# Changing an antibody Fv against a DUF4307 protein

The target is a DUF4307 domain-containing protein from Actinomycetota.

Target sequence: MTIDVSAEDEADSRPRLSARAWWAVSAGLAVLIALSSWWGWTVAHQPVRWQDVGFKIISPTQARVTYDVFLYSESPVTCHLRALNTRYDEVGVATQHIDPAAGKAQRLTVTLATTEEATTAVVHYCEASS

Starting Fv (heavy chain H: and light chain L:, each numbered sequentially): VH: QVQLQESGAEVMKPGASVKISCKATGYTFTDYLNEWVKQRPGHGLEWIGEIDEEYGLIYYNEKFKGKATFTADTSSNTAYMQLSSLTSEDSAVYYCARENGDHSYWGQGTTLTVSS VL: DIELTQSPATLSVTPGDSVSLSCRASQSVGRLLHWYQQKSHESPRLLIKYANTLESGIPSRFSGSGSGTDFTLSINSVETEDFGMYFCQQSFVLPFTFGGGTKLEIK

This is the structural model for those sequences.
């Protein structure tokens, strides 16, 4: 009784990719690898990261934001903070310089003066200067 | 009329603990934070921290963590600061103040003397 | 922590003189800087809030100016009741901090 191997033999007889199709597949994979590697490199080399911890509305003219900042370089860092009303208008802004001597991971609580009562306060972004 | 009334002067031995009170009148106690400030001759004013009496949320200056403990009794409109393990460095005048973006209202001060 | 450096440490003047007191912050505090007067054996008294806003009940001879890191309290025509200590305080970042003070004394 012979084993039927025709399905496996047909797999071997499948049309080969043309040289153009093979190069197109290879180029697509190379691009995906390059983009993934570039993305991984940019994430690994970010000089600063931050996250919101919380906020409190103190009065119609004051809000506070508590956030964490993580320093990955010696570059000076500045964090930009904002308070928003119910319409998402910026009703207050503040800029804080991050002192690297206080540690590479810091928790900070900052007051924002507002022109009207805010409903939220957050870190907009932090940046490293050159 | 807003008023913050602190407890009277204290003389304590080293190693003891003391609890200073700050009774608020003339305003809604839970609408404002209560803050504490230390003053020693020649050392100026040091901010100890604050308590949000409504939620019991507290911020301590790192210099005073383990030294100062804040509590509040909203039924009596009174904030408290306990100072533990007293040393001569704790001899000072202690103020309570109301926080609302500035410190317009202060208690009269509580003089603490720590001596052997 | 934000350091506040006040200068001069002592200022000796005659009543009627006009004076300026300086407060410098180690980093920007925006306009979240306040000025207090403290007389012997009394609680601090708020004079100027938010760098330049006169507190209710404070004489108009007091004024404040500045923003960011450099702040000035001015007293136009000092009166005998004005002698005492003057402190600046920042409320931008916790912990709040005070300057070392300027003593205003009679010459």
């Amino acid at each position: 009784m012979t084993i039927d191997v025709s399905a496996e033999d047909e797999a071997d007889s499948r049309p080969r990719l043309s040289a153009r199709a093979w190069w197109a597949v290879s180029a697509g994979l190379a691009v995906l690898i390059a983009l993934s590697s570039w993305w991984g490199w940019t994430v690994a080399h970010q000089p600063v990261r931050w996250q919101d911890v919380g906020f409190k509305i103190i009065s119609p003219t004051q809000a506070r934001v508590t956030y964490d900042v993580f320093l990955y370089s010696e570059s000076p860092v500045t964090c930009h903070l904002r308070a928003l009303n119910t319409r998402y208008d910026e009703v207050g802004v503040a800029t804080q310089h991050i002192d690297p001597a206080a540690g590479k991971a810091q928790r900070l609580t900052v007051t924002l003066a507002t022109t009207e009562e805010a409903t939220t306060a957050v870190v907009h972004y932090c940046e490293a200067s050159s | 009329q807003v008023q913050l009334q602190e407890s009277g002067a204290e003389v304590m031995k080293p190693g003891a603990s003391v609890k200073i009170s700050c009774k608020a009148t003339g305003y809604t106690f839970t609408d404002y934070l209560n803050e504490w400030v230390k003053q020693r001759p020649g050392h100026g004013l040091e901010w100890i921290g604050e308590i949000d009496e409504e939620y019991g949320l507290i911020y301590y200056n790192e210099k005073f963590k383990g030294k100062a403990t804040f509590t509040a009794d909203t039924s009596s409109n009174t904030a408290y600061m306990q100072l533990s393990s007293l040393t001569s460095e704790d001899s000072a005048v202690y103020y309570c103040a109301r926080e609302n973006g500035d410190h317009s209202y202060w208690g009269q001060g509580t003089t603490l003397t720590v001596s052997s | 922590d934000i350091e506040l450096t006040q200068s001069p440490a002592t200022l000796s003047v005659t009543p009627g003189d006009s004076v300026s007191l300086s407060c410098r912050a180690s980093q920007s505090v925006g306009r979240l800087l306040h000025w207090y007067q403290q007389k012997s054996h009394e609680s601090p008294r708020l004079l100027i809030k938010y760098a330049n806003t006169l507190e209710s009940g404070i004489p108009s001879r007091f004024s404040g100016s500045g923003s960011g890191t450099d702040f000035t309290l001015s007293i136009n025509s000092v009166e005998t009741e004005d002698f005492g200590m003057y402190f600046c305080q920042q409320s931008f970042v916790l912990p709040f901090t005070f300057g070392g003070g300027t003593k205003l004394e009679i010459k």

All structures and binding outcomes here are computer predictions, not measurements.

## H:Y55F

This candidate is neither a better nor a poorer predicted binder than the starting design, which remains the baseline. Tyrosine and phenylalanine in this CDR-H2 position both just graze the target's Lys56, so the hydroxyl appears dispensable.

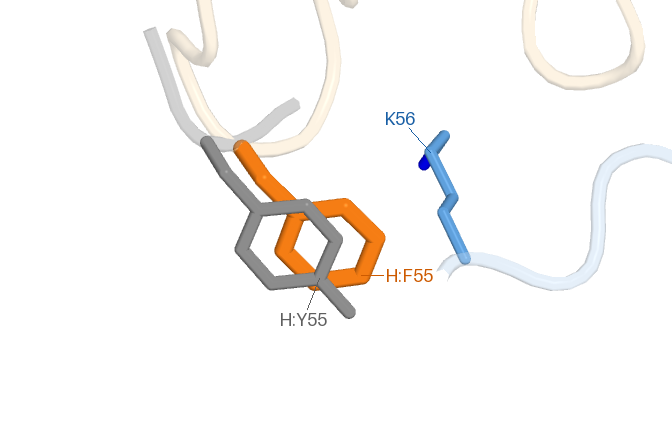
H:Y55F near target Lys56, with the old side chain gray, the new one orange and the target blue. These views use one predicted model apiece and draw its polar contacts as dashes; the discussion ignores those that don't recur across predictions.

## L:Q27N

L:Q27N gives a better predicted binder and becomes the baseline. In CDR-L1, L:Gln27 only brushes target His97, whereas asparagine rests against it and hydrogen-bonds to its backbone. One methylene shorter, the side chain probably places its amide more suitably. L:Ser28 also gains contact with His97, and H:Leu33 with target Ile58.

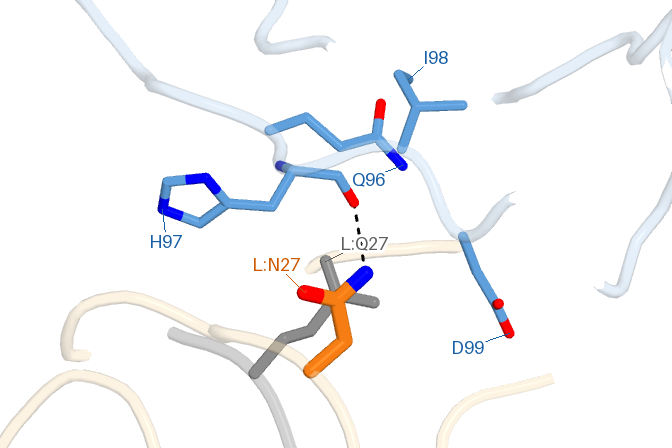
L:Q27N with target Gln96, His97, Ile98 and Asp99.

## L:N27Y + L:S28L

The pair makes a poorer predicted binder and is dropped. L:Tyr27 bonds to target Asp99 and gives up the bond to the His97 backbone, while L:Leu28 touches His97 as serine did. Elsewhere, H:Asp102 gains a hydrogen bond to target Thr61, and L:Leu94 loses target Arg64. The Asp99 bond may be a poor trade, though either change could be responsible.

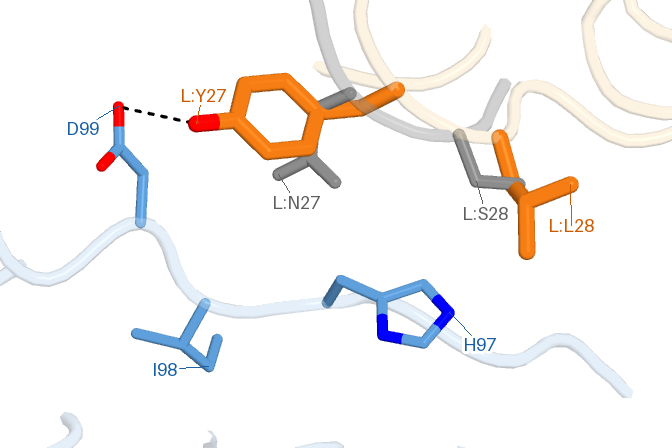
L:N27Y + L:S28L with target His97, Ile98 and Asp99.

## H:E99F + H:N100D

A better predicted binder results, and both CDR-H3 changes enter the baseline. H:Glu99 paired with target Arg64 in the starting design, but by now it has no stable partner, and phenylalanine finds none either. H:Asp100 forms a backbone hydrogen bond with target Ser59, which asparagine only skimmed, and H:Asp102 bonds to target Thr61. These bonds plausibly outweigh the lost H:Leu33–Ile58 and L:Ser28–His97 contacts, but neither change is tested alone.

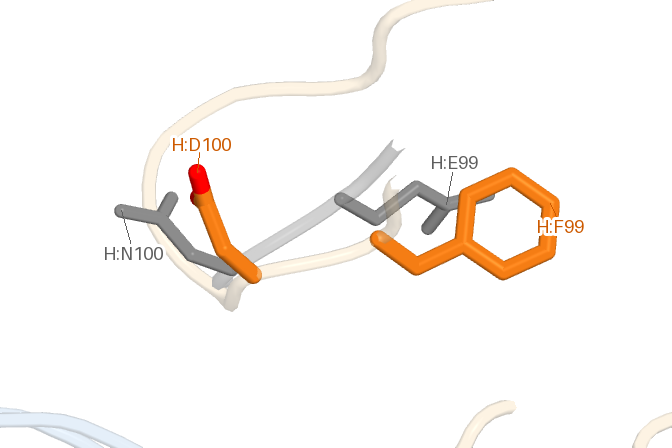
H:E99F + H:N100D, with no target residue close enough to be drawn.

## H:E50P + L:N27G

This candidate is a far poorer predicted binder, so the baseline stands. Proline removes the salt bridge from H:Glu50 in CDR-H2 to target Arg64, and glycine removes the bond from L:Asn27 to the target His97 backbone. The Fv docks differently, suggesting that one or both polar links help set its position.

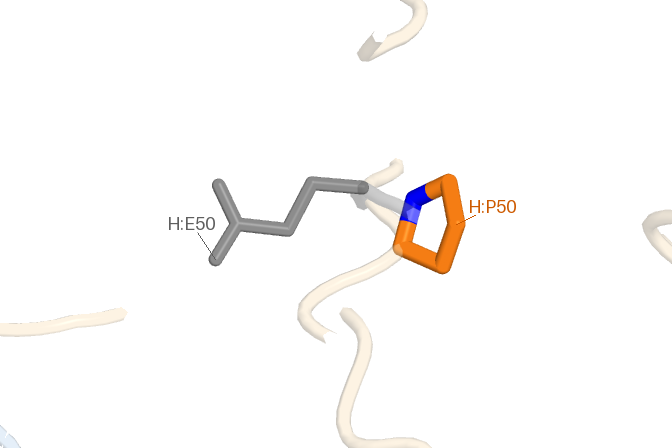
H:E50P, with the old binder overlaid on the new pose and no target residue near enough to draw.

## H:L33P

Proline here yields a poorer predicted binder and is not kept. In CDR-H1, H:Leu33 lies against target Lys56. Proline meets target Ile58 instead, and H:Glu35 gains a salt bridge to target Arg64. That bridge does not rescue the candidate, perhaps because proline has less nonpolar reach and constrains the backbone.

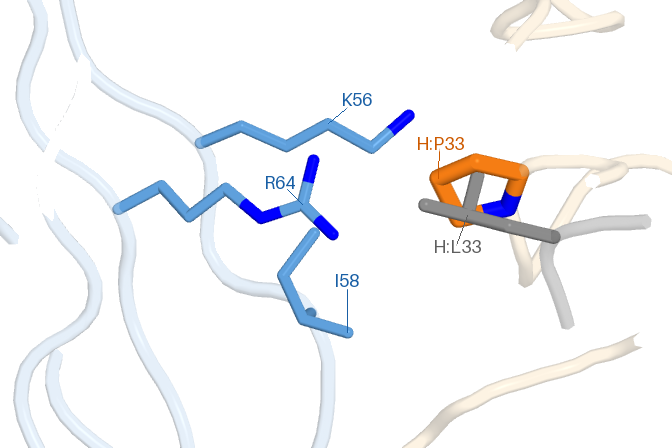
H:L33P with target Lys56, Ile58 and Arg64.

## H:L33I + H:E50D + H:D100E

Together these make a far poorer predicted binder, and all are discarded. H:Ile33 only grazes target Lys56, which H:Tyr55 now contacts, and the shorter H:Asp50 still pairs with target Arg64. H:Glu100 leans on target Ile58 and loses the Ser59 bond, while the H:Asp102–Thr61 bond also disappears. Each change preserves chemical class, so length and branching seem to matter.

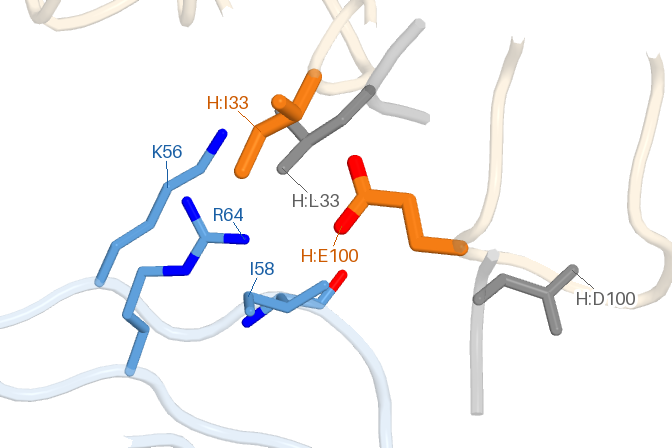
H:L33I and H:D100E with target Lys56, Ile58 and Arg64.

## H:G101S + L:L94I

The candidate is a much poorer predicted binder and is set aside. In CDR-L3, L:Ile94 keeps leucine's contacts with target Arg64 and Thr109. H:Ser101 adds a hydrogen bond to target Thr61, but the H:Asp100–Ser59 and H:Asp102–Thr61 bonds both vanish, and the return of H:Leu33–Ile58 and L:Ser28–His97 does not compensate. Glycine may permit a CDR-H3 shape that serves both aspartates, although a cost from isoleucine cannot be excluded.

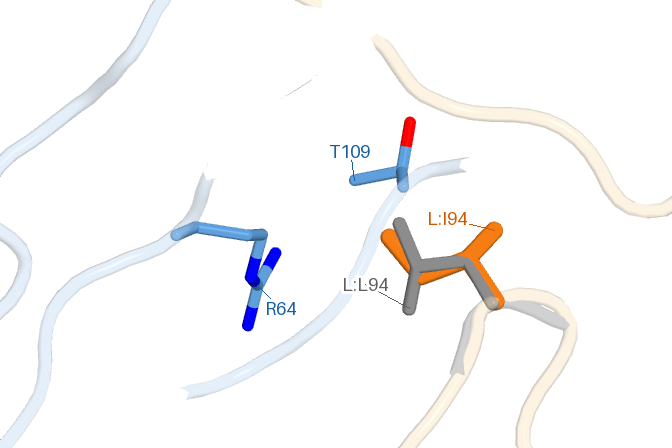
L:L94I with target Arg64 and Thr109.

## H:L57D + L:N52T + L:S91G

These changes produce a better predicted binder, the new baseline. In CDR-H2, H:Leu57 has no lasting contact, whereas aspartate forms a salt bridge with target Lys56. Light-chain position 52 stays off the target, and L:Gly91 keeps serine's backbone bond to target Thr111. L:Phe92 gains another bond to Thr111, and H:Leu33 regains target Ile58. The new charge pair is the likeliest contributor, though it is not isolated.

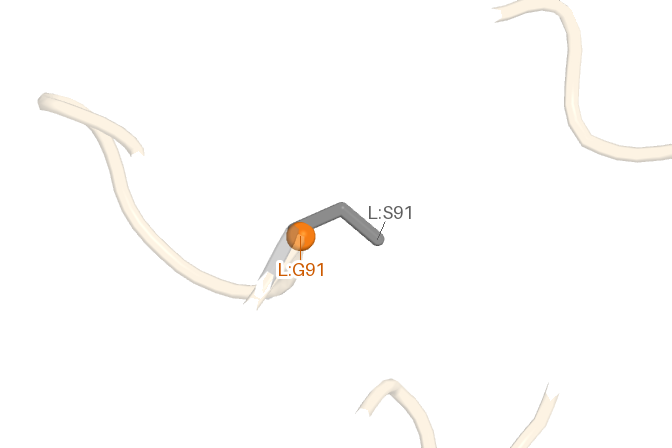
L:S91G, with no target residue within drawing range.

## H:D57K + H:D100N + L:G91L

This combination is a poorer predicted binder and is not carried forward. H:Lys57 replaces the bridge to target Lys56 with a like charge, and H:Asn100 loses the target Ser59 bond. L:Leu91 retains the backbone bond to target Thr111. Other contacts shuffle: L:Asn27 releases target His97, while H:Glu35 gains target Arg64 and H:Gly101 gains target Gln62. Losing the two aspartates plausibly explains the decline.

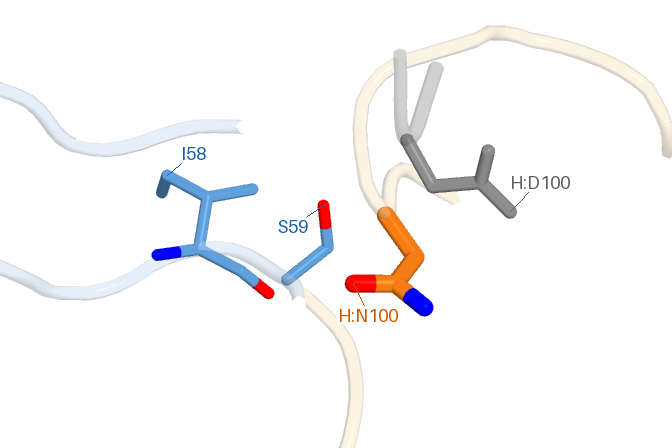
H:D100N with target Ile58 and Ser59.

## H:Y59F

As a predicted binder this candidate is about level with the baseline, which stays. Either ring at this CDR-H2 position makes only glancing contact with target Thr109, so the hydroxyl seems to contribute little.

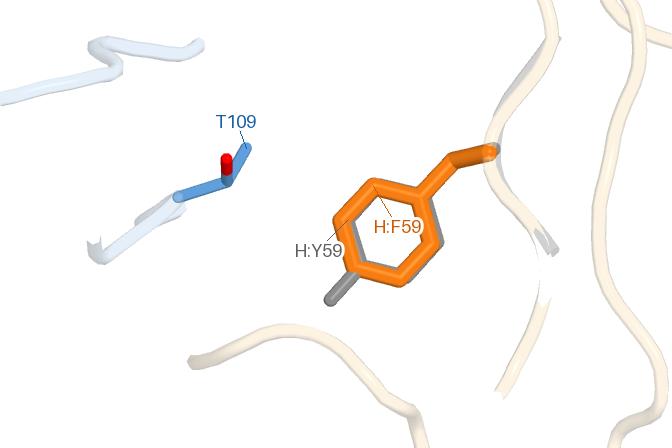
H:Y59F with target Thr109.

## L:T52N + L:T53K + L:G91S

Predicted binding is essentially unchanged, and the baseline is retained. Neither CDR-L2 position engages the target before or after. L:Ser91 keeps its backbone bond to target Thr111, although L:Phe92 loses its extra bond there and H:Asp52 sits less closely against target Lys56. Reversing both light-chain changes that accompanied H:L57D costs little, which points to H:Asp57 as the source of that gain, with L:T53K as a caveat.

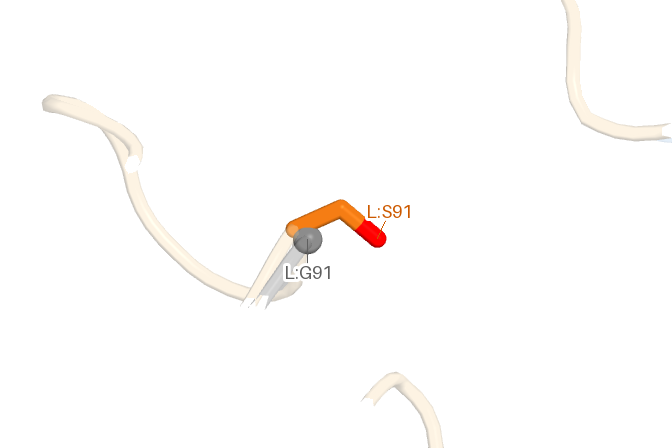
L:G91S, with no target residue near enough to be shown.

## L:Y50Q + L:F92L

The result is a poorer predicted binder, and neither change is adopted. In CDR-L2, L:Tyr50 hydrogen-bonds to target Gln62 and lies against Ala113, while glutamine loses the bond and scarcely reaches Ala113. L:Phe92 covers target Ala94, Gln96 and Val110. Leucine keeps only Val110 and the backbone bonds to Thr111, leaving L:Val93 to meet Gln96. The smaller side chains probably cover too little surface, but their effects cannot be separated.

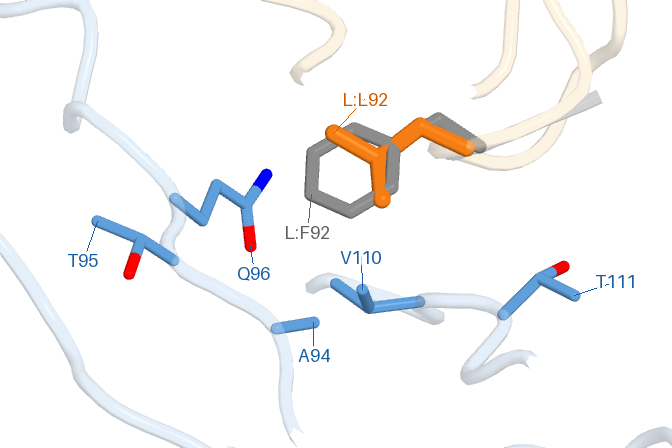
L:F92L with target Ala94, Thr95, Gln96, Val110 and Thr111.

## H:D57Y + L:F92W

Here the Fv becomes a far poorer predicted binder, and the baseline holds. H:Tyr57 rests against target Lys56 but cannot form a salt bridge. L:Trp92 keeps phenylalanine's contacts and adds target Thr95, while L:Leu94 loses target Arg64. The missing charge, a shift caused by the bulkier ring, or both may be responsible.

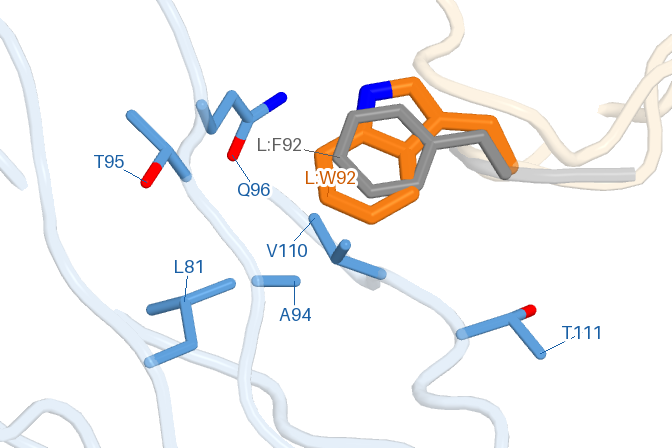
L:F92W with target Leu81, Ala94, Thr95, Gln96, Val110 and Thr111.

## H:E50P + L:S28H + L:F96E

This trio is a much poorer predicted binder and is rejected. H:Pro50 gives up the bridge to target Arg64, and L:His28 loses serine's faint contact with target His97. The Fv settles in another orientation, where L:Glu96 pairs with target Arg107; phenylalanine had lightly touched Arg64 and Thr111. Both candidates containing H:E50P move, which implicates H:Glu50 as an anchor, though each carries other changes.

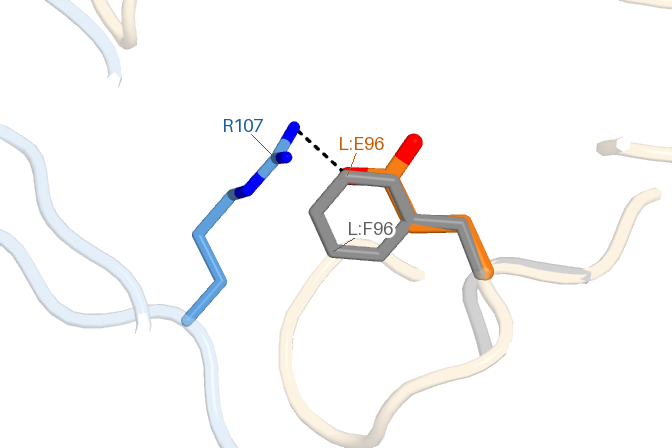
L:F96E with target Arg107, the old binder overlaid on the new pose.

## The resulting design

The best design carries H:L57D + H:E99F + H:N100D + L:Q27N + L:N52T + L:S91G. It is a far better predicted binder than the starting Fv, and its interface is modelled with confidence.

Its sequence: VH: QVQLQESGAEVMKPGASVKISCKATGYTFTDYLNEWVKQRPGHGLEWIGEIDEEYGDIYYNEKFKGKATFTADTSSNTAYMQLSSLTSEDSAVYYCARFDGDHSYWGQGTTLTVSS VL: DIELTQSPATLSVTPGDSVSLSCRASNSVGRLLHWYQQKSHESPRLLIKYATTLESGIPSRFSGSGSGTDFTLSINSVETEDFGMYFCQQGFVLPFTFGGGTKLEIK

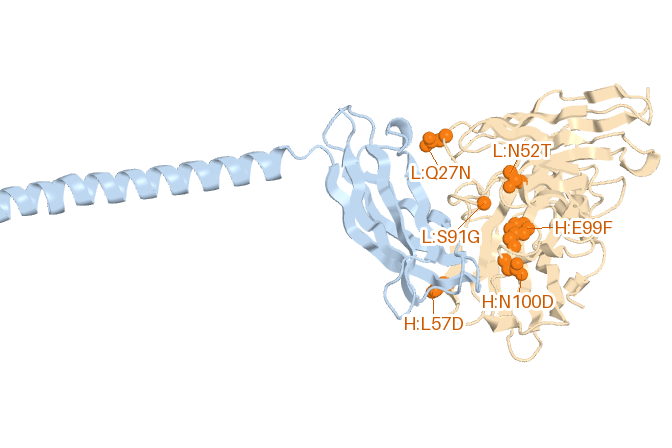
The whole complex, with the target pale blue, the binder pale orange and the side chains that differ from the start as orange spheres.

## What this target wants

The predictions favor acidic side chains facing the target's basic strand residues: H:Glu50 for Arg64, and H:Asp52 and H:Asp57 for Lys56. Nearby, they favor H:Leu33 against target Ile58, and a CDR-H3 in which H:Asp100 and H:Asp102 flank H:Gly101 and bond to target Ser59 and Thr61.

In the light chain, they favor the short amide of L:Asn27 at the target His97 backbone and the hydroxyl-bearing ring of L:Tyr50 at Gln62 and Ala113. CDR-L3 holds target Thr109 and Thr111 through backbone bonds, while L:Phe92 covers Ala94, Gln96 and Val110, L:Leu94 meets Arg64 and Thr109, and L:Leu32 of CDR-L1 rests on Thr111. Glycine or serine serves at L:91, and tyrosine or phenylalanine at H:55 and H:59.

The predictions disfavor proline at H:33. With less certainty, since the changes come in groups, they also disfavor proline at H:50, losing the acid at H:57, replacing H:Asp100 or H:Gly101, and resizing L:Phe92. A new hydrogen bond or salt bridge is not enough if established contacts are lost along the way.